The target is a DUF4430 domain-containing protein from a Pseudomonadota bacterium.

Target sequence: MPKFTHLTLAVLSTLGLSLSLTLPASAATLKIEDPCGGKPWLNVVVPHDEGLSAGAVTVSELEKNKIAFEGSEYGIVSIKNTVTSTEAMEILGPNEMRAYGWCYSFNGVEPNVYASDIQVDTPNDAIVWYFGFAHYKNGEWISMCEPTRLNKPAYICSK

Starting minibinder sequence: ELTKKELKELFKKFLKPLEKMGFSSHQLEDIFEEVLEEVSDDDDPEEVMEKVFDKFQELKAEKK

Co-folded model of the target and the binder:
Amino acid sequence: MPKFTHLTLAVLSTLGLSLSLTLPASAATLKIEDPCGGKPWLNVVVPHDEGLSAGAVTVSELEKNKIAFEGSEYGIVSIKNTVTSTEAMEILGPNEMRAYGWCYSFNGVEPNVYASDIQVDTPNDAIVWYFGFAHYKNGEWISMCEPTRLNKPAYICSK
Amino acid sequence: ELTKKELKELFKKFLKPLEKMGFSSHQLEDIFEEVLEEVSDDDDPEEVMEKVFDKFQELKAEKK
Repeated sequence: MPKFTHLTLAVLSTLGLSLSLTLPASAATLKIEDPCGGKPWLNVVVPHDEGLSAGAVTVSELEKNKIAFEGSEYGIVSIKNTVTSTEAMEILGPNEMRAYGWCYSFNGVEPNVYASDIQVDTPNDAIVWYFGFAHYKNGEWISMCEPTRLNKPAYICSK
Repeated sequence: ELTKKELKELFKKFLKPLEKMGFSSHQLEDIFEEVLEEVSDDDDPEEVMEKVFDKFQELKAEKK
């Protein structure tokens, strides 16, 4: 008869409890892209079980990491003195322009709501802020939140 | 022909998509008010927006 049968019963019950207590917690992430495709300005793990919105997490992390910004949990106006207001408008012709600003994605999708309206509540949640532009042509906004990281417009990215 | 009310609705419609991009509207509202003083009865929406864009260019040229 096997000599090891009585050993397995006692050891397995205690290991099961210890394993559940030692598992690493998964956490959500926040990334802030460089407008011109460099190293992310911020790429950190963030809380996901504190009842915080994506906007609140973003503001908290910007403050914690001493990154200069303008905005609120509803949306970010400027990070590290990115252009705002009339400077954020690139006139391309009499009926064509680009308007630049900070956009965000949540879990790979651009939400049609403010960042304050989205909760960070699972360990795989991912917030990405990126500088982008809206394109106005012939009376219509024909695209929105085109990433400057990928397009590298000379108006924003001189090289 | 555009009334002042219709012009204000045009500007609001132009600004609406920019709200989600953290865009501050205060300086743009000043430009819109200037353009309202310059609009003729015969201007269409494209001509009005051309005047707005010209004002943006003027303000950008005046800054250092």

Every structure and every change in binding described here is a prediction, not a measurement.

What happens when the binder has phenylalanine in place of Pro17 in helix 1 and leucine in place of Gly22 in the following loop? The variant underperforms in silico by a wide margin against the parent sequence, the best design so far. Pro17 rests against the target's Trp141 and Met144, while Gly22 grazes its Ile76, Val77 and Trp102. Larger side chains may crowd these spots, but no reliable pose emerges to show it.

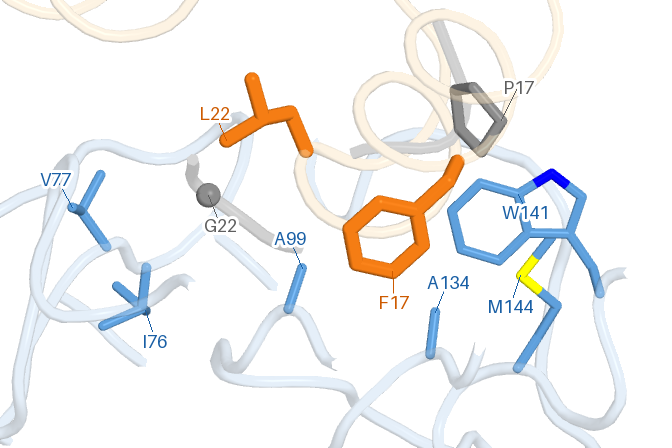
Phe17 and Leu22 near target Val77, Trp141 and Met144, with old side chains gray, new ones orange and target residues blue. These views use one predicted model apiece and draw its polar contacts as dashes; only those that persist from model to model count as bonds in the text.

How does the binder fare with leucine in place of Phe23 in the loop and methionine in place of Gln57 in helix 3? It underperforms in silico. Phe23 lies against the target's Ser85, Ala88, Met89 and Ala99, whereas Leu23 reaches Tyr100 instead. Position 57 keeps its contact with target Ile91, but binder Lys60 leaves target Thr86. Poorer loop packing in this setting may be responsible, though neither replacement is tested alone.

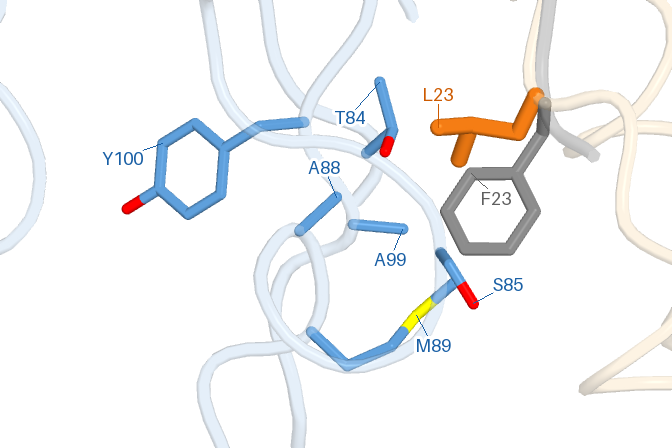
Leucine in place of Phe23, near target Ala88, Met89, Ala99 and Tyr100.

What about valine in place of Phe14 in helix 1, with glutamine in place of Leu28 in helix 2? This pair underperforms the parent sequence in silico. Val14 keeps the backbone hydrogen bond to target Trp141 and touches Tyr136, but lacks the phenyl ring's packing against Met97 and Trp141. Polar Gln28 gives up leucine's contact with target Met89. Lost hydrophobic contact plausibly outweighs a new hydrogen bond from binder Glu19 to target Tyr114.

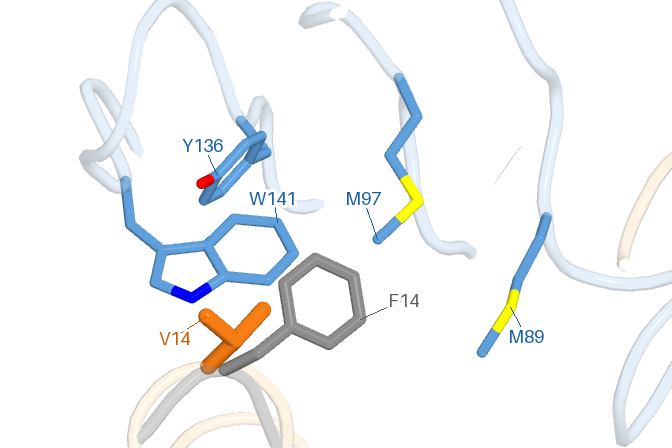
Valine in place of Phe14, near target Met97, Tyr136 and Trp141.

Suppose helix 1 has methionine in place of Pro17 and leucine in place of Lys20, while the binder's far end has tyrosine in place of both Lys60 and Lys63? The design underperforms heavily in silico. In the parent sequence, these lysines bond respectively to the target's Asn112, the Met89 backbone and, through a salt bridge, Glu87. All lose their charge as the proline packing also changes, and without a trustworthy pose the causes cannot be separated.

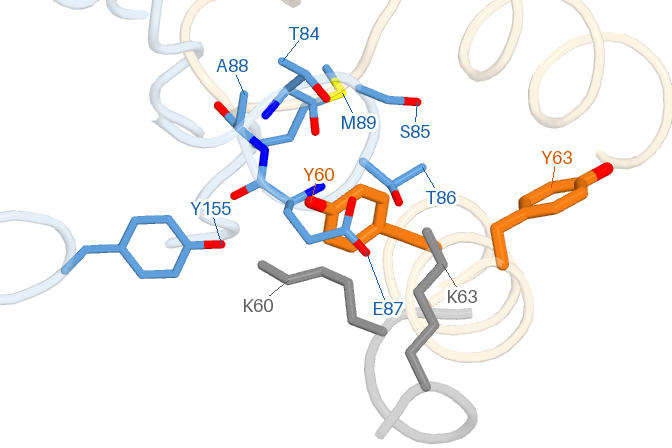
Tyr60 and Tyr63 laid onto the earlier pose, near target Thr86, Glu87 and Met89.

What follows from aspartate in place of Glu50 and tyrosine in place of Phe53, both in helix 3? In silico, the variant greatly underperforms. Glu50 leans on target Pro94, and Phe53 nestles among the target's Ile91, Pro94, Asn95, Met97 and Tyr136. An added hydroxyl could be awkward in this largely nonpolar site, but the pose is too uncertain to tell, and the shorter acid may also matter.

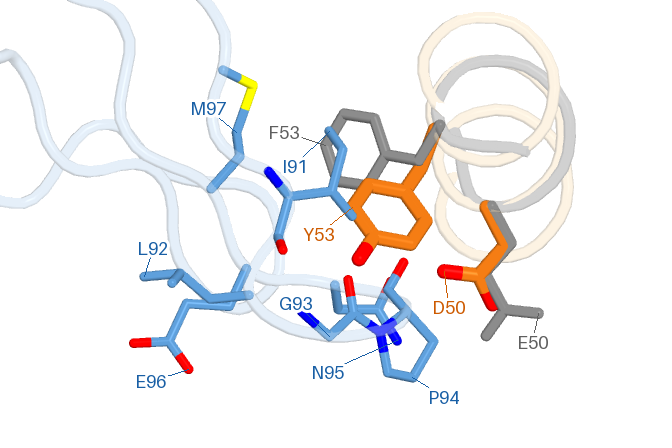
Tyr53 and Asp50 laid onto the earlier pose, near target Ile91, Pro94 and Met97.

Further along helix 3, what is the effect of histidine in place of Gln57 and glutamate in place of Lys60? Together they underperform in silico. His57 only brushes target Ile91, and Glu60 loses both the packing on target Thr86 and the hydrogen bond to the Met89 backbone. Lysine can donate a hydrogen bond to a backbone carbonyl and charged glutamate cannot, which may explain part of the decline.

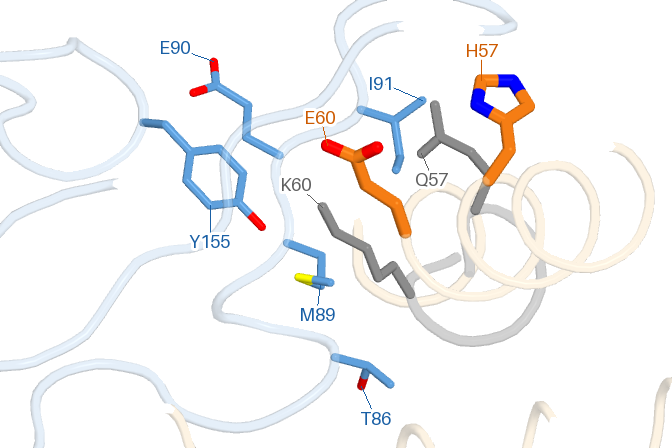
Glu60 and His57 near target Thr86, Met89 and Ile91.

How does a step with glutamate in place of Gln27 in helix 2 and leucine in place of Phe56 in helix 3 turn out? It outperforms in silico and becomes the parent sequence. Glu27 still touches target Thr86, and Leu56 adds Thr86 to the position's contacts with Met89 and Ile91. Binder Lys60 and Lys63 gain hydrogen bonds to Thr86, although Phe53 leaves Ile91. The smaller leucine may let helix 3 settle more snugly, but the credit belongs to the pair.

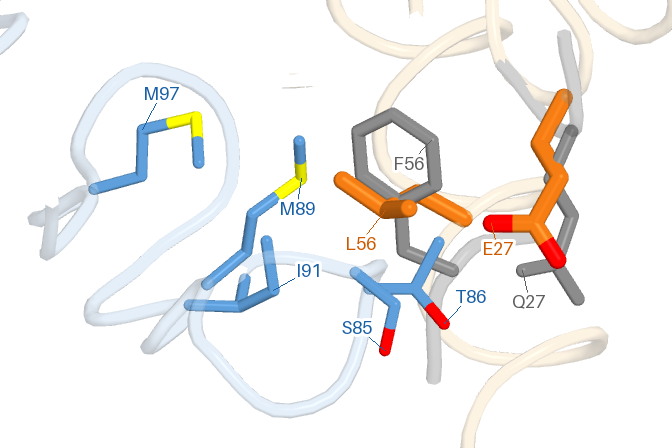
Leu56 and Glu27 near target Thr86, Met89 and Ile91.

Does aspartate in place of Glu46, in helix 3, make a difference? The variant matches the parent sequence in silico and is not kept. Glu46 packs against and hydrogen-bonds to target Asn95, which the shorter aspartate hardly reaches. That interaction appears dispensable.

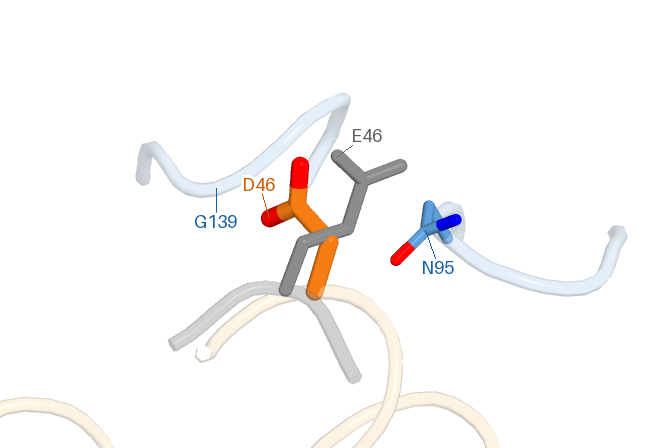
Aspartate in place of Glu46, near target Asn95 and Gly139.

And glutamate in place of Met49, in the same helix? Performance in silico is about level, so methionine stays. Where Met49 only skims the target, Glu49 packs on Tyr136 and hydrogen-bonds to it and to the Gly139 backbone. Meanwhile, binder Glu27 and Leu28 lose packing on target Thr86 and Met89, so gains and losses may cancel.

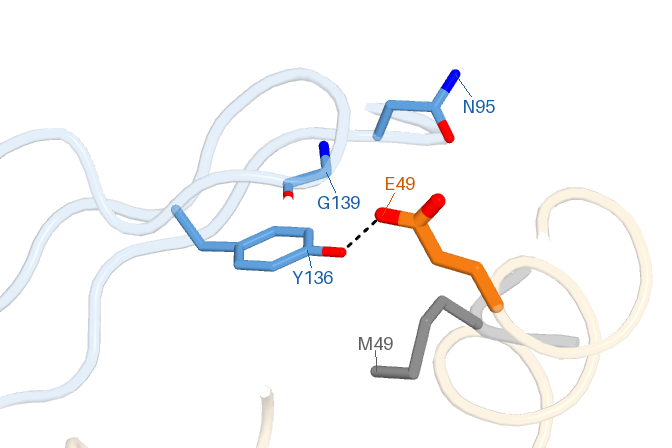
Glutamate in place of Met49, near target Tyr136 and Gly139.

What comes of combining methionine in place of Phe14, glycine in place of Met21, histidine in place of Phe23 and glutamine in place of Lys60? The combination underperforms severely in silico. Met21, in helix 1, packs against the target's Tyr100, Gly101, Cys103, Phe133 and Ala134, and glycine has no side chain to do so. Met14 loses packing on target Met97 and Trp141, and His23 abandons Ala88, Met89 and Ala99 while bonding to the Gly101 backbone. Gln60 preserves the lysine's backbone bonds, so lost hydrophobic packing is the likelier cause.

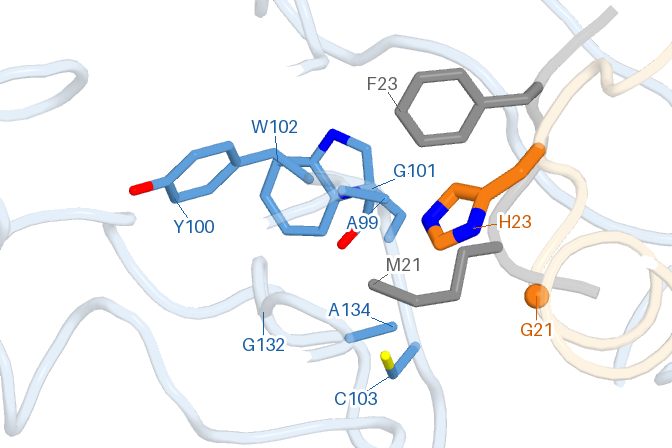
His23 and Gly21 near target Ala99, Tyr100, Gly101 and Trp102.

How do valine in place of Met21 and alanine in place of Glu46 perform? They underperform in silico, and by a lot. The binder shifts, with Val21 trading methionine's backbone hydrogen bond to target Trp102 for one to Ser85 and packing against Ser85 and Ala99. Ala46 makes no lasting contact. Since the Asn95 bond seemed dispensable, suspicion falls on the short, branched valine.

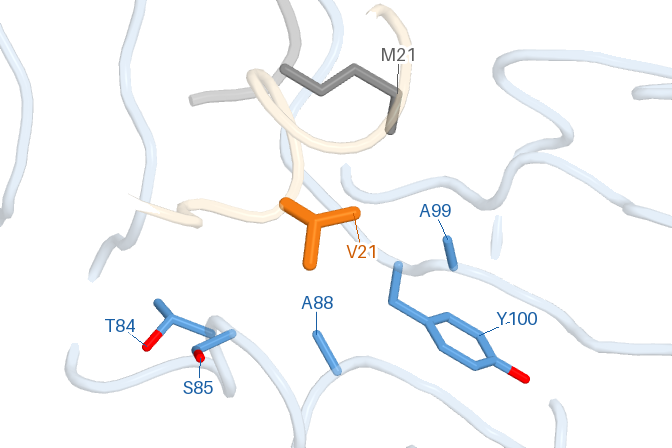
Valine in place of Met21, with the old binder laid onto the new pose, near target Ser85, Ala99 and Tyr100.

What does glutamate in place of Lys20 do in helix 1? It leaves performance in silico essentially unchanged and is set aside. The hydrogen bond to target Asn112 disappears with nothing to replace it, suggesting that neither this bond nor the positive charge contributes much.

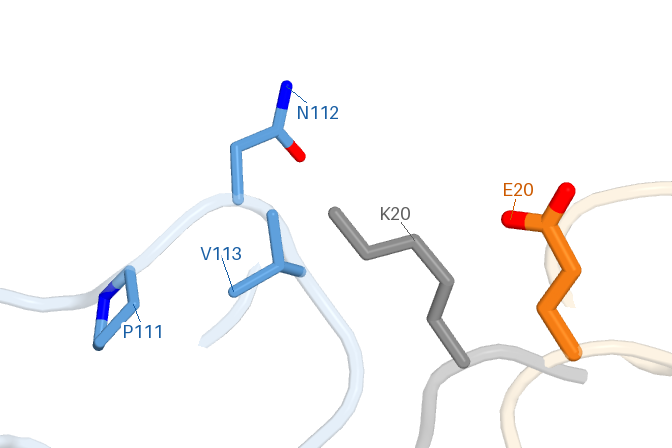
Glutamate in place of Lys20, near target Pro111 and Asn112.

What if the binder has serine in place of Glu46? It ties with the parent sequence in silico, and Glu46 remains. Serine hydrogen-bonds to target Asn95 without packing against it, so a negative charge seems unnecessary here.

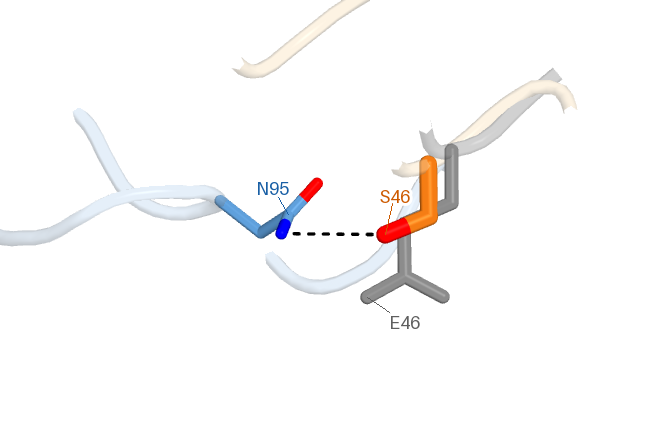
Serine in place of Glu46, beside target Asn95.

What about leucine in place of Glu46? This step outperforms in silico and is carried forward. Leu46 gives up the bond to target Asn95 and packs against Asn138, while binder Glu50 gains packing on Asn95. The single replacement accounts for the gain, perhaps because nonpolar contact is worth more here than a hydrogen bond that must compete with water.

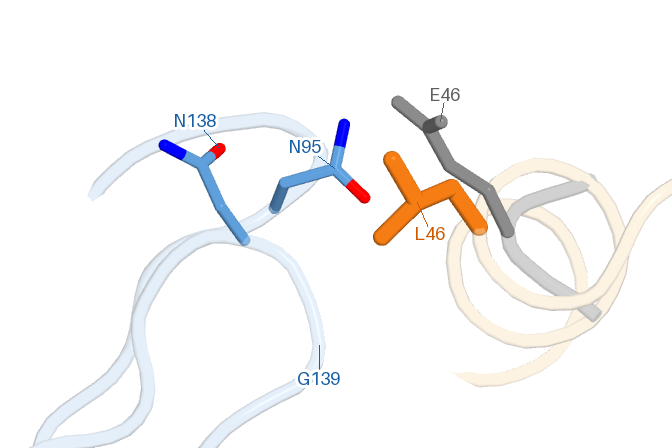
Leucine in place of Glu46, near target Asn95, Asn138 and Gly139.

How does the design respond to leucine in place of Phe14 and phenylalanine in place of Leu56? It underperforms sharply in silico. Leu14 keeps the same target partners as phenylalanine, while Phe56 loses Ile91. Binder Lys60 drops its bond to the target's Thr86 backbone, and Glu50 parts from Asn95. This fits a preference for leucine at 56, though the contacts alone hardly explain so large a fall.

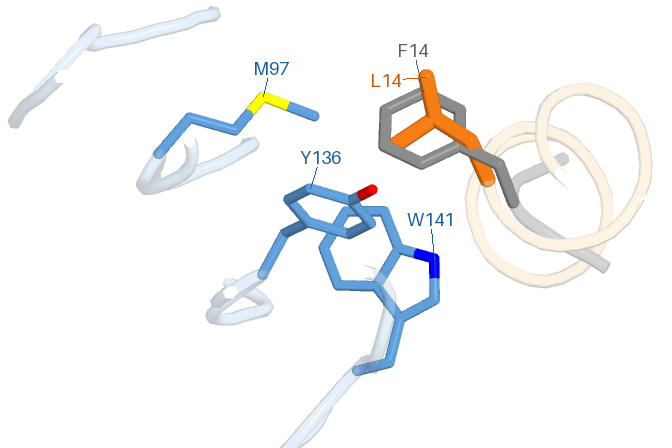
Leucine in place of Phe14, near target Met97, Tyr136 and Trp141.

What happens with lysine in place of Gln57 and glycine in place of Lys60? In silico, this variant underperforms the parent sequence. Lys57 makes only glancing contact with target Ile91, and Gly60 forfeits hydrogen bonds to target Tyr155 and the Thr86 and Met89 backbones. Glycine may also loosen the helix.

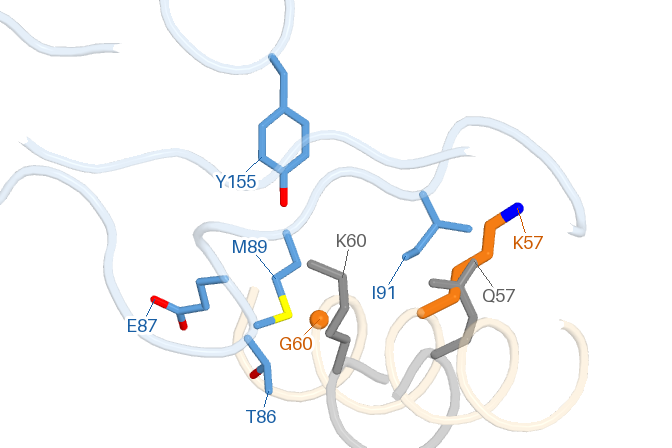
Gly60 and Lys57 near target Thr86, Met89, Ile91 and Tyr155.

What is the result of glutamine in place of Leu18 in helix 1 and phenylalanine in place of Leu46? The design underperforms drastically in silico. The leucines pack against target Trp141 and Asn138, respectively. Either polarity beside the tryptophan or excess bulk at 46 could be harmful, but there is no dependable pose to examine.

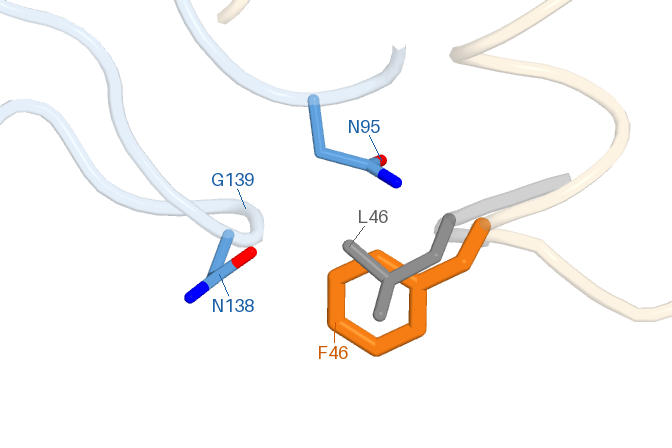
Phe46 laid onto the earlier pose, near target Asn95, Asn138 and Gly139.

What about leucine in place of both Met21 and Phe23, tyrosine in place of Leu36 in helix 2, and alanine in place of Leu59 in helix 3? The variant outperforms in silico and becomes the parent sequence. Leu21 packs against target Ala99 and Gly101, Leu23 against Thr84, Ala88 and Ala99, and binder Lys20 now meets target Met144. Neither Tyr36 nor Ala59 steadily touches the target. Leu23 earlier belonged to an underperforming variant, so its fit may depend on its neighbors, and the contacts do not reveal which replacement helps.

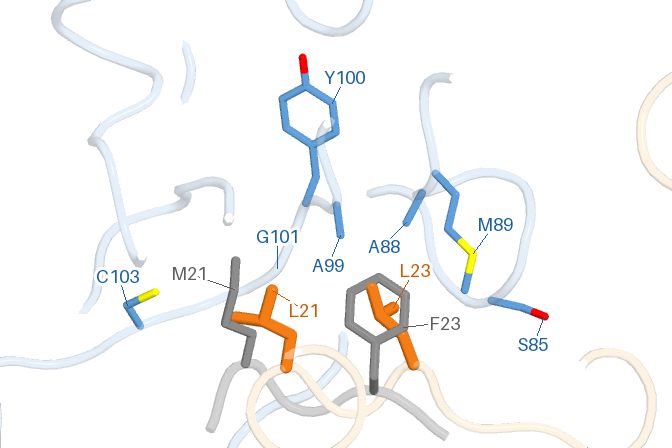
Leu21 and Leu23 near target Ala88, Ala99 and Gly101.

This design is the best overall and far outperforms the start in silico, with a confidently predicted interface. It carries Leu21, Leu23, Glu27, Tyr36, Leu46, Leu56 and Ala59.

Final sequence: ELTKKELKELFKKFLKPLEKLGLSSHELEDIFEEVYEEVSDDDDPLEVMEKVFDKLQEAKAEKK

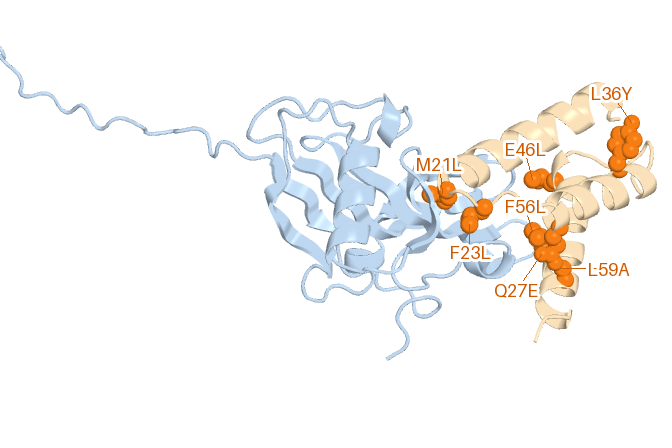
The final complex, with the target pale blue, the binder pale orange and the changed side chains as orange spheres.

For this target, the predictions favor a hydrophobic binder face, with Phe14, Pro17 and Leu18 around the target's Trp141, and Phe53 against its Pro94, Met97 and Tyr136. Binder positions 21 and 23 suit sizeable nonpolar side chains, such as paired leucines over target Ala99. Leucine is also favored at 56, against target Met89 and Ile91, and at 46, against target Asn138, the only gain traced to a single replacement. Alongside these, the best design sets Gln57 on target Ile91 and uses Glu27, Lys60 and Lys63 to hydrogen-bond with target Thr86, with position 60 apparently needing a long donor side chain. Binder positions 20 and 49 tolerate glutamate.

On evidence from combined replacements, the predictions discourage small side chains at 21, glycine or glutamate at 60, extra bulk at 17, 22, 46 or 56, polar residues at 18, 23 or 28, and replacing Phe14 or Phe53.